Designing a minibinder against 3-hydroxyacyl-[acyl-carrier-protein] dehydratase

The target is 3-hydroxyacyl-[acyl-carrier-protein] dehydratase from Dyadobacter.

Target sequence: MFLNSLYTVRSIDQEEGVIMAEIRLDASHPIYRGHFPGMPVTPGVIQLEIVKEIMQQHLGRKLRLKNMRTCKFLQILNPEETPVVNIGIKFTDGEFLEVMSSGSFKETVYFKAQSSYA

Starting binder sequence: EELEEGELYVPYYPEEGKPVPVFALRQTEKGWTIVDVNKKATEEARKQAKKEAKFIAELFDLELV

This is the structural model for those sequences.
Amino acid sequence: MFLNSLYTVRSIDQEEGVIMAEIRLDASHPIYRGHFPGMPVTPGVIQLEIVKEIMQQHLGRKLRLKNMRTCKFLQILNPEETPVVNIGIKFTDGEFLEVMSSGSFKETVYFKAQSSYA
Amino acid sequence: EELEEGELYVPYYPEEGKPVPVFALRQTEKGWTIVDVNKKATEEARKQAKKEAKFIAELFDLELV
Repeated sequence: MFLNSLYTVRSIDQEEGVIMAEIRLDASHPIYRGHFPGMPVTPGVIQLEIVKEIMQQHLGRKLRLKNMRTCKFLQILNPEETPVVNIGIKFTDGEFLEVMSSGSFKETVYFKAQSSYA
Repeated sequence: EELEEGELYVPYYPEEGKPVPVFALRQTEKGWTIVDVNKKATEEARKQAKKEAKFIAELFDLELV
């Protein structure tokens, strides 16, 4: 779990099937030693794990990735340059949890994804 | 733009620009296999992406076969 370790949630707003969270990354987190010495990169799959963790907190249950329908890693997210990221989530909770997600700051989009969870 | 169902891209992260897909993890009956999706990737990119594939497998508890 990366919540309150790699990142903290600075604010979170919810409305019908939508979550908008502002998070702050900790550039000193040990994961950046493996990604990469002298050039910190937040791996795209960690960005997806953050989305899953936010959804788990919102729903109060564990989630397991069922399918990754679409996923685009559009820009490298360096936590030293961009420690604050806006996470946008649109979801439908049916037989499987269907999630559309993105991470951005100002005009830069770092990832967009469509995923489903059991 | 879309992955095939059951695939996860494994990128290489250049110093500048966008992440570059190199492999995909593809689900099979026996677990997950690494598939080459970028035959033009450099040896450096492939080396990094192989490490990234192991990281992804650990993160999502995937059995690599």

All structures and binding effects described here are computed rather than measured, and may be mistaken.

Step 1. Changing proline 14 to phenylalanine, in a binder loop, is predicted to diminish binding. Neither the starting binder nor the variant can be placed reliably on the target, so contacts cannot explain the decline. The starting binder remains the parent sequence, the one on which the next substitution is made.

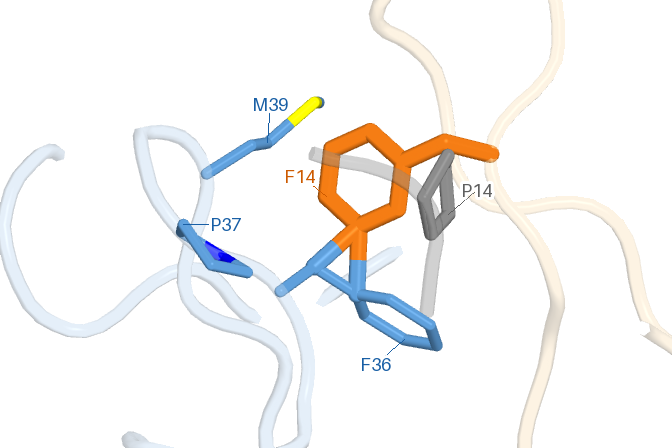
Proline 14 to phenylalanine near target Phe36, Pro37 and Met39, with the old binder overlaid on the new pose, the old side chain gray, the new one orange and target residues blue. Each close-up shows one of several predicted models, with close polar atoms joined by dashes; only those that persist from model to model count as bonds in the text.

Step 2. The substitution of glutamate 1 to glutamine leaves predicted binding about the same. It removes a negative charge from the binder's amino terminus, but the model still finds no convincing placement. The parent sequence is unchanged.

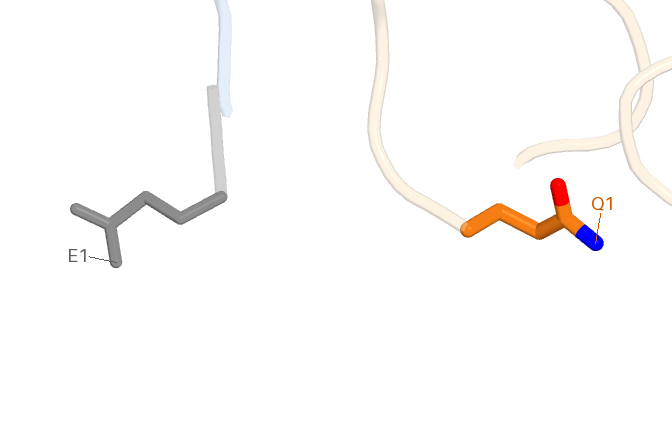
Glutamate 1 to glutamine, with the old binder overlaid on the new pose and no target residue near enough to draw.

Step 3. Together, glutamate 1 to aspartate and isoleucine 56 to tryptophan are predicted to boost binding greatly. The binder now takes a definite position, with Trp56 in its helix resting against target Val45 and Leu48, while its Asp1 makes no lasting contact. The broad indole ring plausibly covers this hydrophobic patch better than isoleucine can, although the two substitutions are not tested separately. Both enter the parent sequence.

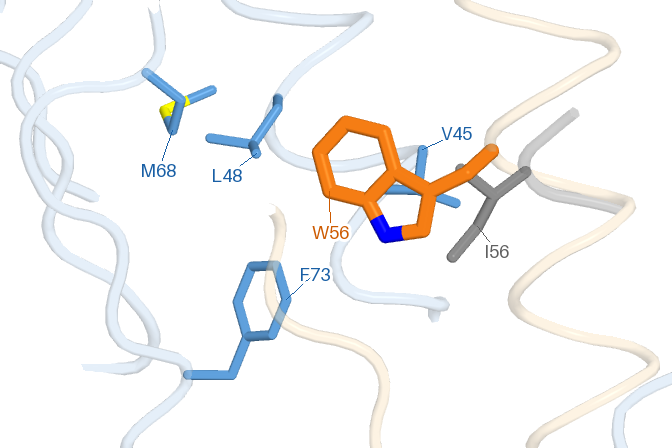
Isoleucine 56 to tryptophan beside target Val45, Leu48, Met68 and Phe73.

Step 4. In the binder's helix, lysine 47 to arginine is expected to hurt. Both side chains are positive and neither keeps in touch with the target, so the interface offers no explanation. Lysine stays.

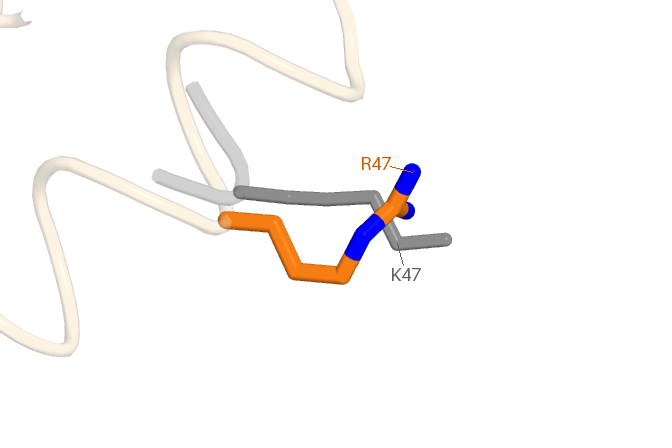
Lysine 47 to arginine, with no target residue close enough to show.

Step 5. Changing aspartate 61 to glutamate, in the loop after the binder's helix, makes little difference to predicted binding. The aspartate has no regular partner, whereas the longer glutamate reaches target Lys62 to form a salt bridge. Binder Leu8 also gains contact with target Leu65. Ion pairs often repay little more than the cost of displacing water and ordering flexible side chains, which may apply here. The substitution is not kept.

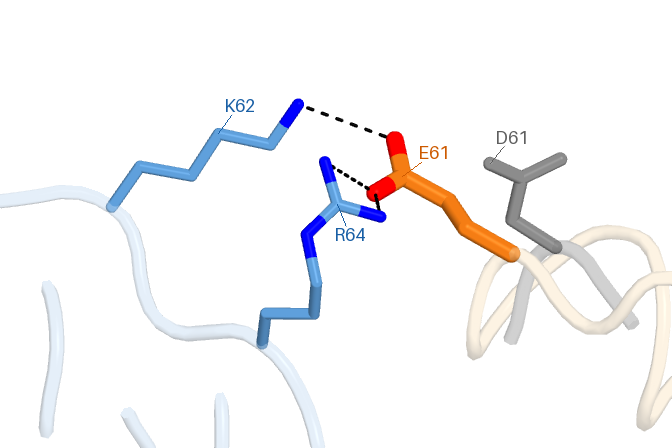
Aspartate 61 to glutamate near target Lys62 and Arg64.

Step 6. The combination of glutamate 2 to isoleucine, glutamate 15 to proline and lysine 51 to glutamate is predicted to improve binding. Binder positions 2, in the terminal loop, and 51, in the helix, have no persistent target contact before or after. In another binder loop, Glu15 lies against target Met39, which Pro15 only grazes, and elsewhere binder Tyr9 picks up target Cys71. Proline may stiffen the loop in a useful shape, but the contacts do not single out a cause. All three substitutions are carried forward.

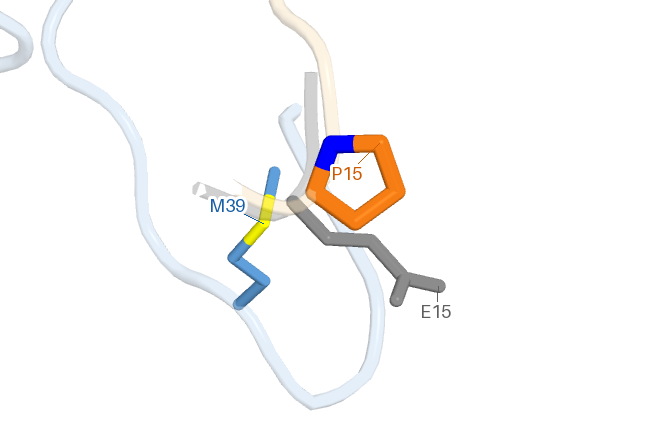
Glutamate 15 to proline beside target Met39.

Step 7. With glycine 17 to arginine, lysine 18 to histidine and proline 19 to valine, the binder is far less likely to bind, by the model. In this loop of the parent sequence, Gly17 brushes target Ile76, Lys18 meets target Gln75, and Pro19 sits against target Phe73, Gln75 and Ile76. The variant has no dependable placement. Glycine permits unusual backbone angles and proline restricts them, so replacing both may reshape the loop. The set is discarded.

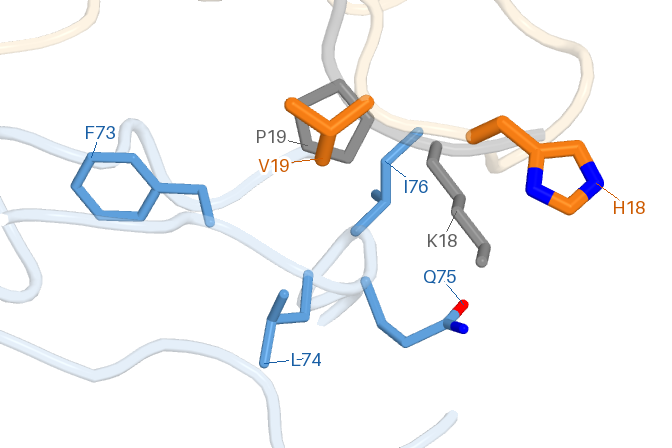
Proline 19 to valine and lysine 18 to histidine alongside target Phe73, Leu74, Gln75 and Ile76.

Step 8. Two helix substitutions, tryptophan 56 to tyrosine and leucine 59 to valine, are predicted to impair binding. Binder Trp56 touches target Val45, Leu48 and Met68, while tyrosine lies against target Gly44 and Val45 and hydrogen bonds to the latter's backbone. Binder Val59 keeps the leucine's contacts with target Val45, Ile46 and Glu49, but loses target Phe2 and a hydrogen bond from its own backbone to target Lys52. Elsewhere, the backbone pairing with target Met68 shifts from binder Gly6 to Glu7, and binder Tyr9 leaves target Lys72 and Phe73. The smaller side chains probably cover the hydrophobic surface less fully, though neither can be blamed alone. The parent sequence stands.

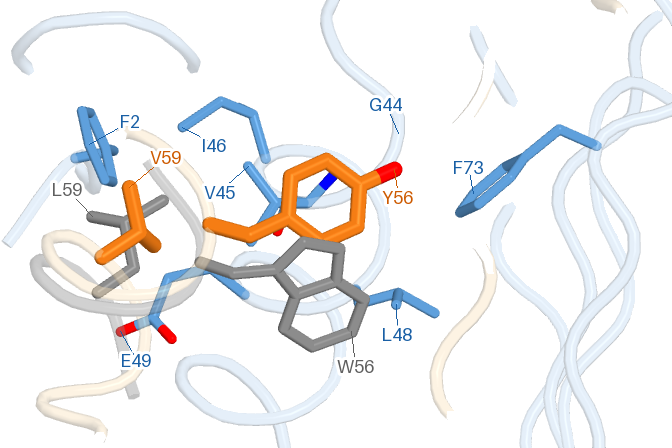
Leucine 59 to valine and tryptophan 56 to tyrosine among target residues including Phe2, Gly44, Val45 and Leu48.

Step 9. Pairing leucine 8 to tryptophan with phenylalanine 60 to lysine is expected to hurt badly. On the binder's strand, Trp8 keeps the leucine's contact with target Met68 and adds Leu65. In its helix, Phe60 lies against target Val45, Leu48, Lys52 and Leu65, of which lysine retains only Val45. The lysine forms a salt bridge with target Glu49 but also brings its charge near the positive target Lys52. Binder Trp56 loses target Leu48 as well. Lost hydrophobic packing and repulsion may outweigh the ion pair, and the bulk of Trp8 could contribute. Neither substitution is retained.

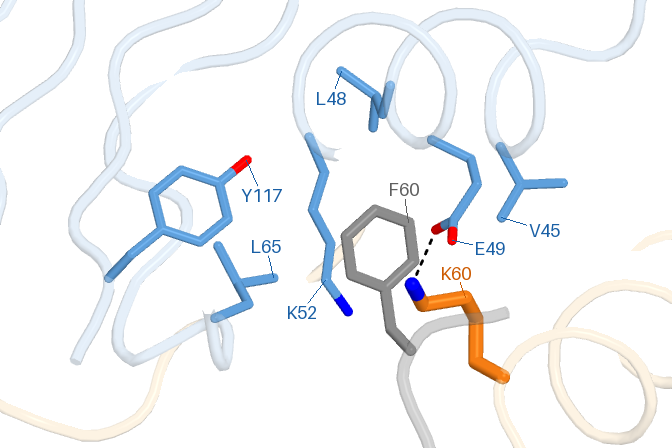
Phenylalanine 60 to lysine among target Val45, Leu48, Glu49, Lys52, Leu65 and Tyr117.

Step 10. Glutamate 5 to aspartate, lysine 18 to arginine and phenylalanine 55 to leucine together leave expected binding roughly level. In the binder's loops, Asp5 still touches target Arg69 but loses the salt bridge, and Arg18 only skims target Gln75 and its neighbors. In the helix, Phe55 covers target His35, Pro43, Val45 and Ile46, whereas leucine reaches just Val45. Binder Tyr9 also loses its packing. New hydrogen bonds from binder Gln27 and Glu52 to the backbones of target Lys66 and Gly44, respectively, may offset these losses. The parent sequence stays as it is.

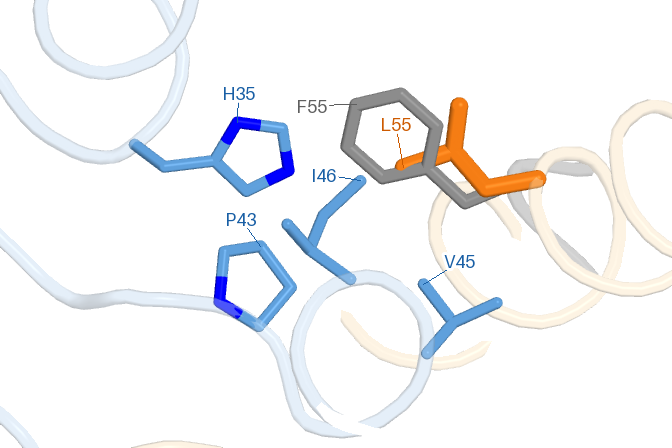
Phenylalanine 55 to leucine near target His35, Pro43, Val45 and Ile46.

Step 11. The loop substitutions tyrosine 13 to proline, proline 15 to phenylalanine and glycine 17 to alanine are predicted to diminish binding sharply. Binder Tyr13 nestles among target Phe36, Val41, Pro43 and Ile76 and hydrogen bonds to the backbone of target Gly44, while binder Pro15 and Gly17 make only glancing contacts. The variant cannot be positioned with confidence. Losing the tyrosine's ring and hydroxyl is a likely cause, although any of the three could alter the loop's shape. None is kept.

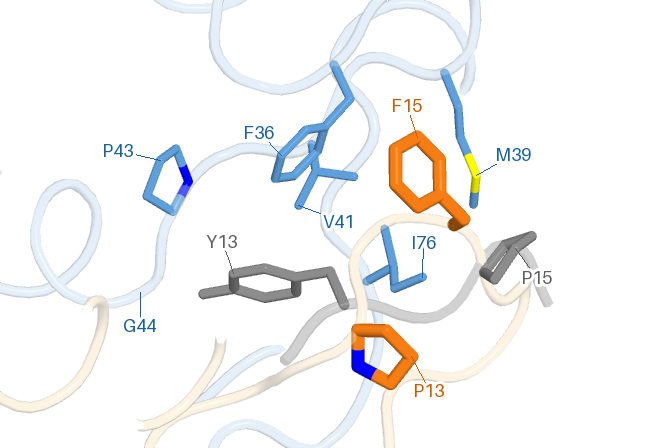
Tyrosine 13 to proline and proline 15 to phenylalanine near target Phe36, Met39, Val41, Pro43, Gly44 and Ile76.

Step 12. On the binder's strand, tyrosine 9 to asparagine is expected to help. The tyrosine lies along target Cys71, Lys72 and Phe73. Asparagine gives up Lys72, keeps the other contacts and adds a hydrogen bond to the backbone of Cys71. A short amide appears to suit this target strand better than a large ring, because its polar group sits at a good distance from the main chain. Asn9 joins the parent sequence.

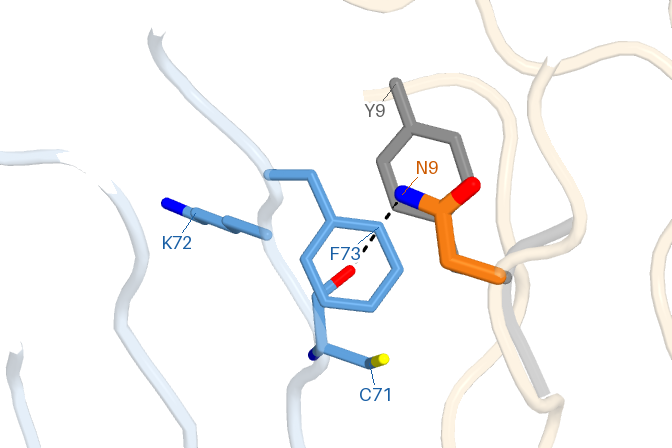
Tyrosine 9 to asparagine beside target Cys71, Lys72 and Phe73.

Step 13. Changing phenylalanine 60 to glutamine makes the design less likely to bind, by the model. From the binder's helix, the ring spans target Val45, Leu48, Glu49, Lys52 and Leu65, whereas glutamine touches Val45 and hydrogen bonds to Glu49. Binder Trp56 also loses target Met68 and Cys71, and new contacts elsewhere do not make up the difference. As with lysine in step 9, a polar interaction seems a poor exchange for hydrophobic coverage, and this time the substitution is isolated. Phenylalanine stays.

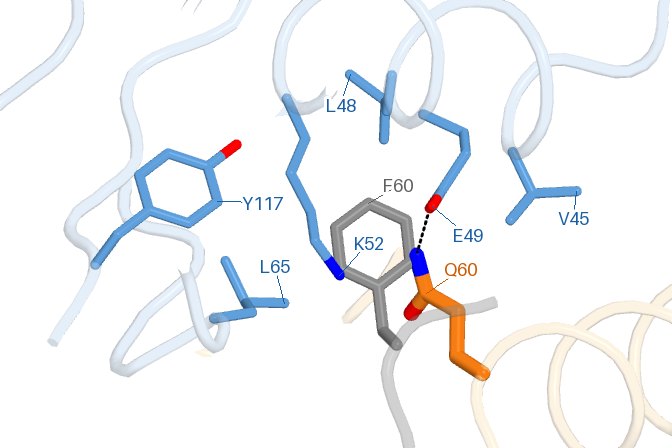
Phenylalanine 60 to glutamine among target Val45, Leu48, Glu49, Lys52, Leu65 and Tyr117.

Step 14. Combining glutamate 5 to aspartate, tyrosine 13 to glycine and phenylalanine 55 to leucine is predicted to impair binding severely. Binder Asp5 loses the salt bridge to target Arg69, and binder Leu55 loses target His35. Glycine scarcely reaches the target residues that surround the tyrosine, and the hydrogen bond from position 13 to target Gly44 disappears. Since the other two substitutions are tolerated in step 10, albeit in a different setting, the missing tyrosine is the likeliest cause. The variant is set aside.

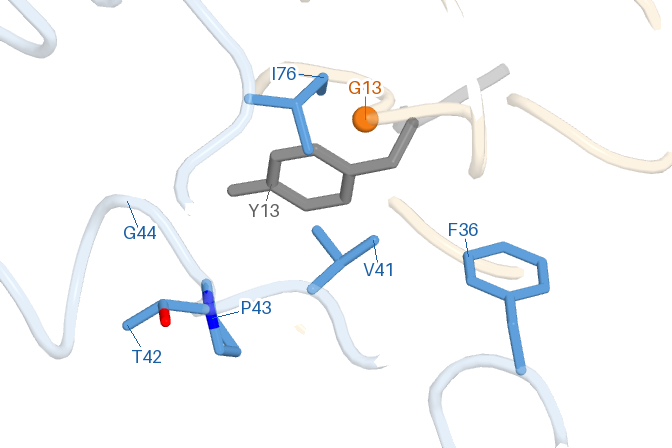
Tyrosine 13 to glycine near target Phe36, Val41, Thr42, Pro43, Gly44 and Ile76.

Step 15. Aspartate 1 to glutamate, tyrosine 13 to tryptophan and glutamate 52 to serine are together expected to hurt greatly. In the parent sequence, Asp1 grazes target Lys72, Tyr13 fills its site beside target Phe36 and Gly44, and helical Glu52 hydrogen bonds to target His35. No reliable complex emerges for the variant. Tryptophan is bulkier than tyrosine and lacks its hydroxyl, so aromatic character alone may not suffice, though the loss of Glu52 could also matter. Nothing is carried forward.

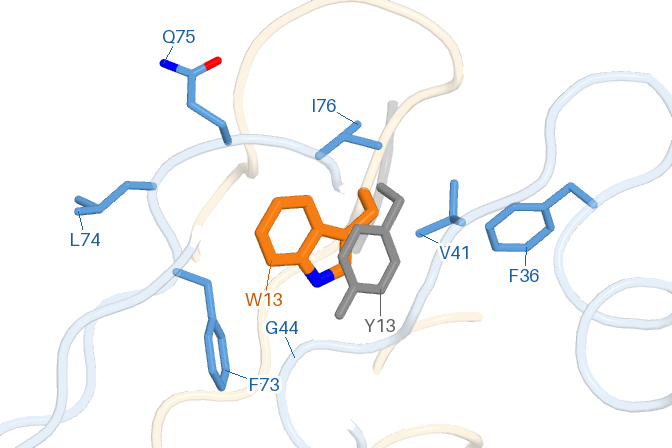
Tyrosine 13 to tryptophan near target residues including Phe36, Val41, Gly44 and Ile76, with the variant overlaid on the parent's pose.

Step 16. Proline 19 to isoleucine has no appreciable effect on predicted binding. Either loop residue rests against target Phe73, Gln75 and Ile76, although in the variant binder Tyr13 loses target Ile76 and binder Phe55 loses target Pro43. Another nonpolar side chain can apparently serve here, which suggests that losing proline does not alone explain step 7. The parent sequence keeps Pro19.

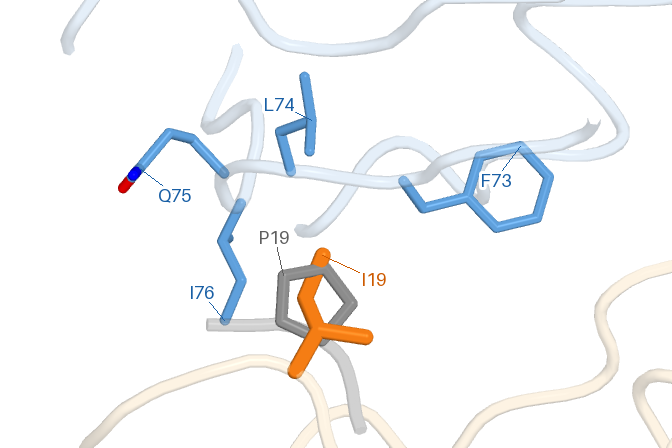
Proline 19 to isoleucine alongside target Phe73, Leu74, Gln75 and Ile76.

Step 17. With glutamate 5 to phenylalanine, glutamate 7 to aspartate and leucine 59 to isoleucine, predicted binding is greatly diminished. In the binder's opening loop, Phe5 loses the glutamate's packing and salt bridge with target Arg69, while position 7 touches the target only lightly either way. In the helix, Ile59 retains target Phe2, Val45 and Ile46 but loses target Glu49 and the hydrogen bond to target Lys52. The bonds from binder Gly6 and Asn9 to the backbones of target Met68 and Cys71 also vanish. This suggests a loosened hold on the target's strand, though no single substitution can be held responsible. The parent sequence is retained.

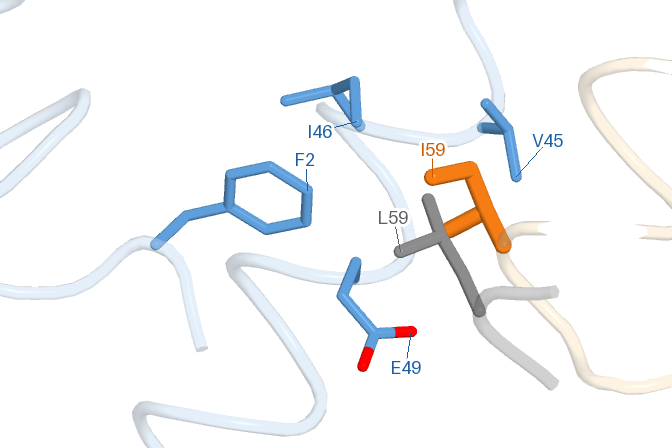
Leucine 59 to isoleucine near target Phe2, Val45, Ile46 and Glu49.

The best design overall is the one from step 12, which is predicted to bind far better than the start. It carries Asp1 and Trp56 from step 3, Ile2, Pro15 and Glu51 from step 6, and Asn9.

Final binder sequence: DILEEGELNVPYYPPEGKPVPVFALRQTEKGWTIVDVNKKATEEARKQAKEEAKFWAELFDLELV

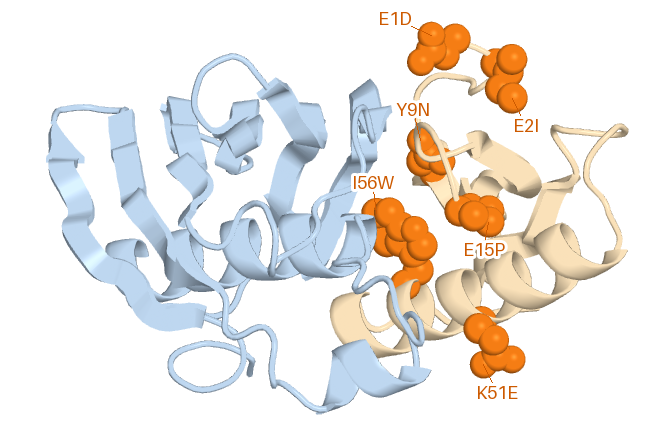
The whole final complex, with the target pale blue, the binder pale orange and the side chains that differ from the start as orange spheres.

Against this target, the predictions favor a binder helix that presents large hydrophobic side chains around target Val45. Binder Trp56 and Phe60 both extend to target Leu48, while binder Leu59 reaches target Phe2 and Ile46, and binder Phe55 meets target His35 and Pro43. The evidence is most direct at position 60, where polar replacements fare worse despite engaging target Glu49. Tryptophan at 56 and leucine at 59 also appear preferable to the alternatives tried, though only combined substitutions test them.

Along the target's strand, the predictions favor hydrogen bonds to the backbone, from binder Gly6 to target Met68 and from the small amide of binder Asn9 to target Cys71. Binder Leu8 and Pro11 add nonpolar packing, and binder Glu5 pairs with target Arg69, although that salt bridge can be lost without net cost in one setting. Binder position 13 appears to need tyrosine, whose ring fits beside target Phe36 while it hydrogen bonds to target Gly44, whereas position 19 accepts proline or isoleucine. By the model, a design should avoid replacing Tyr13, remodelling the adjoining loop at several positions at once, disturbing the strand's hydrogen bonds, or trading hydrophobic coverage at position 60 for a polar contact.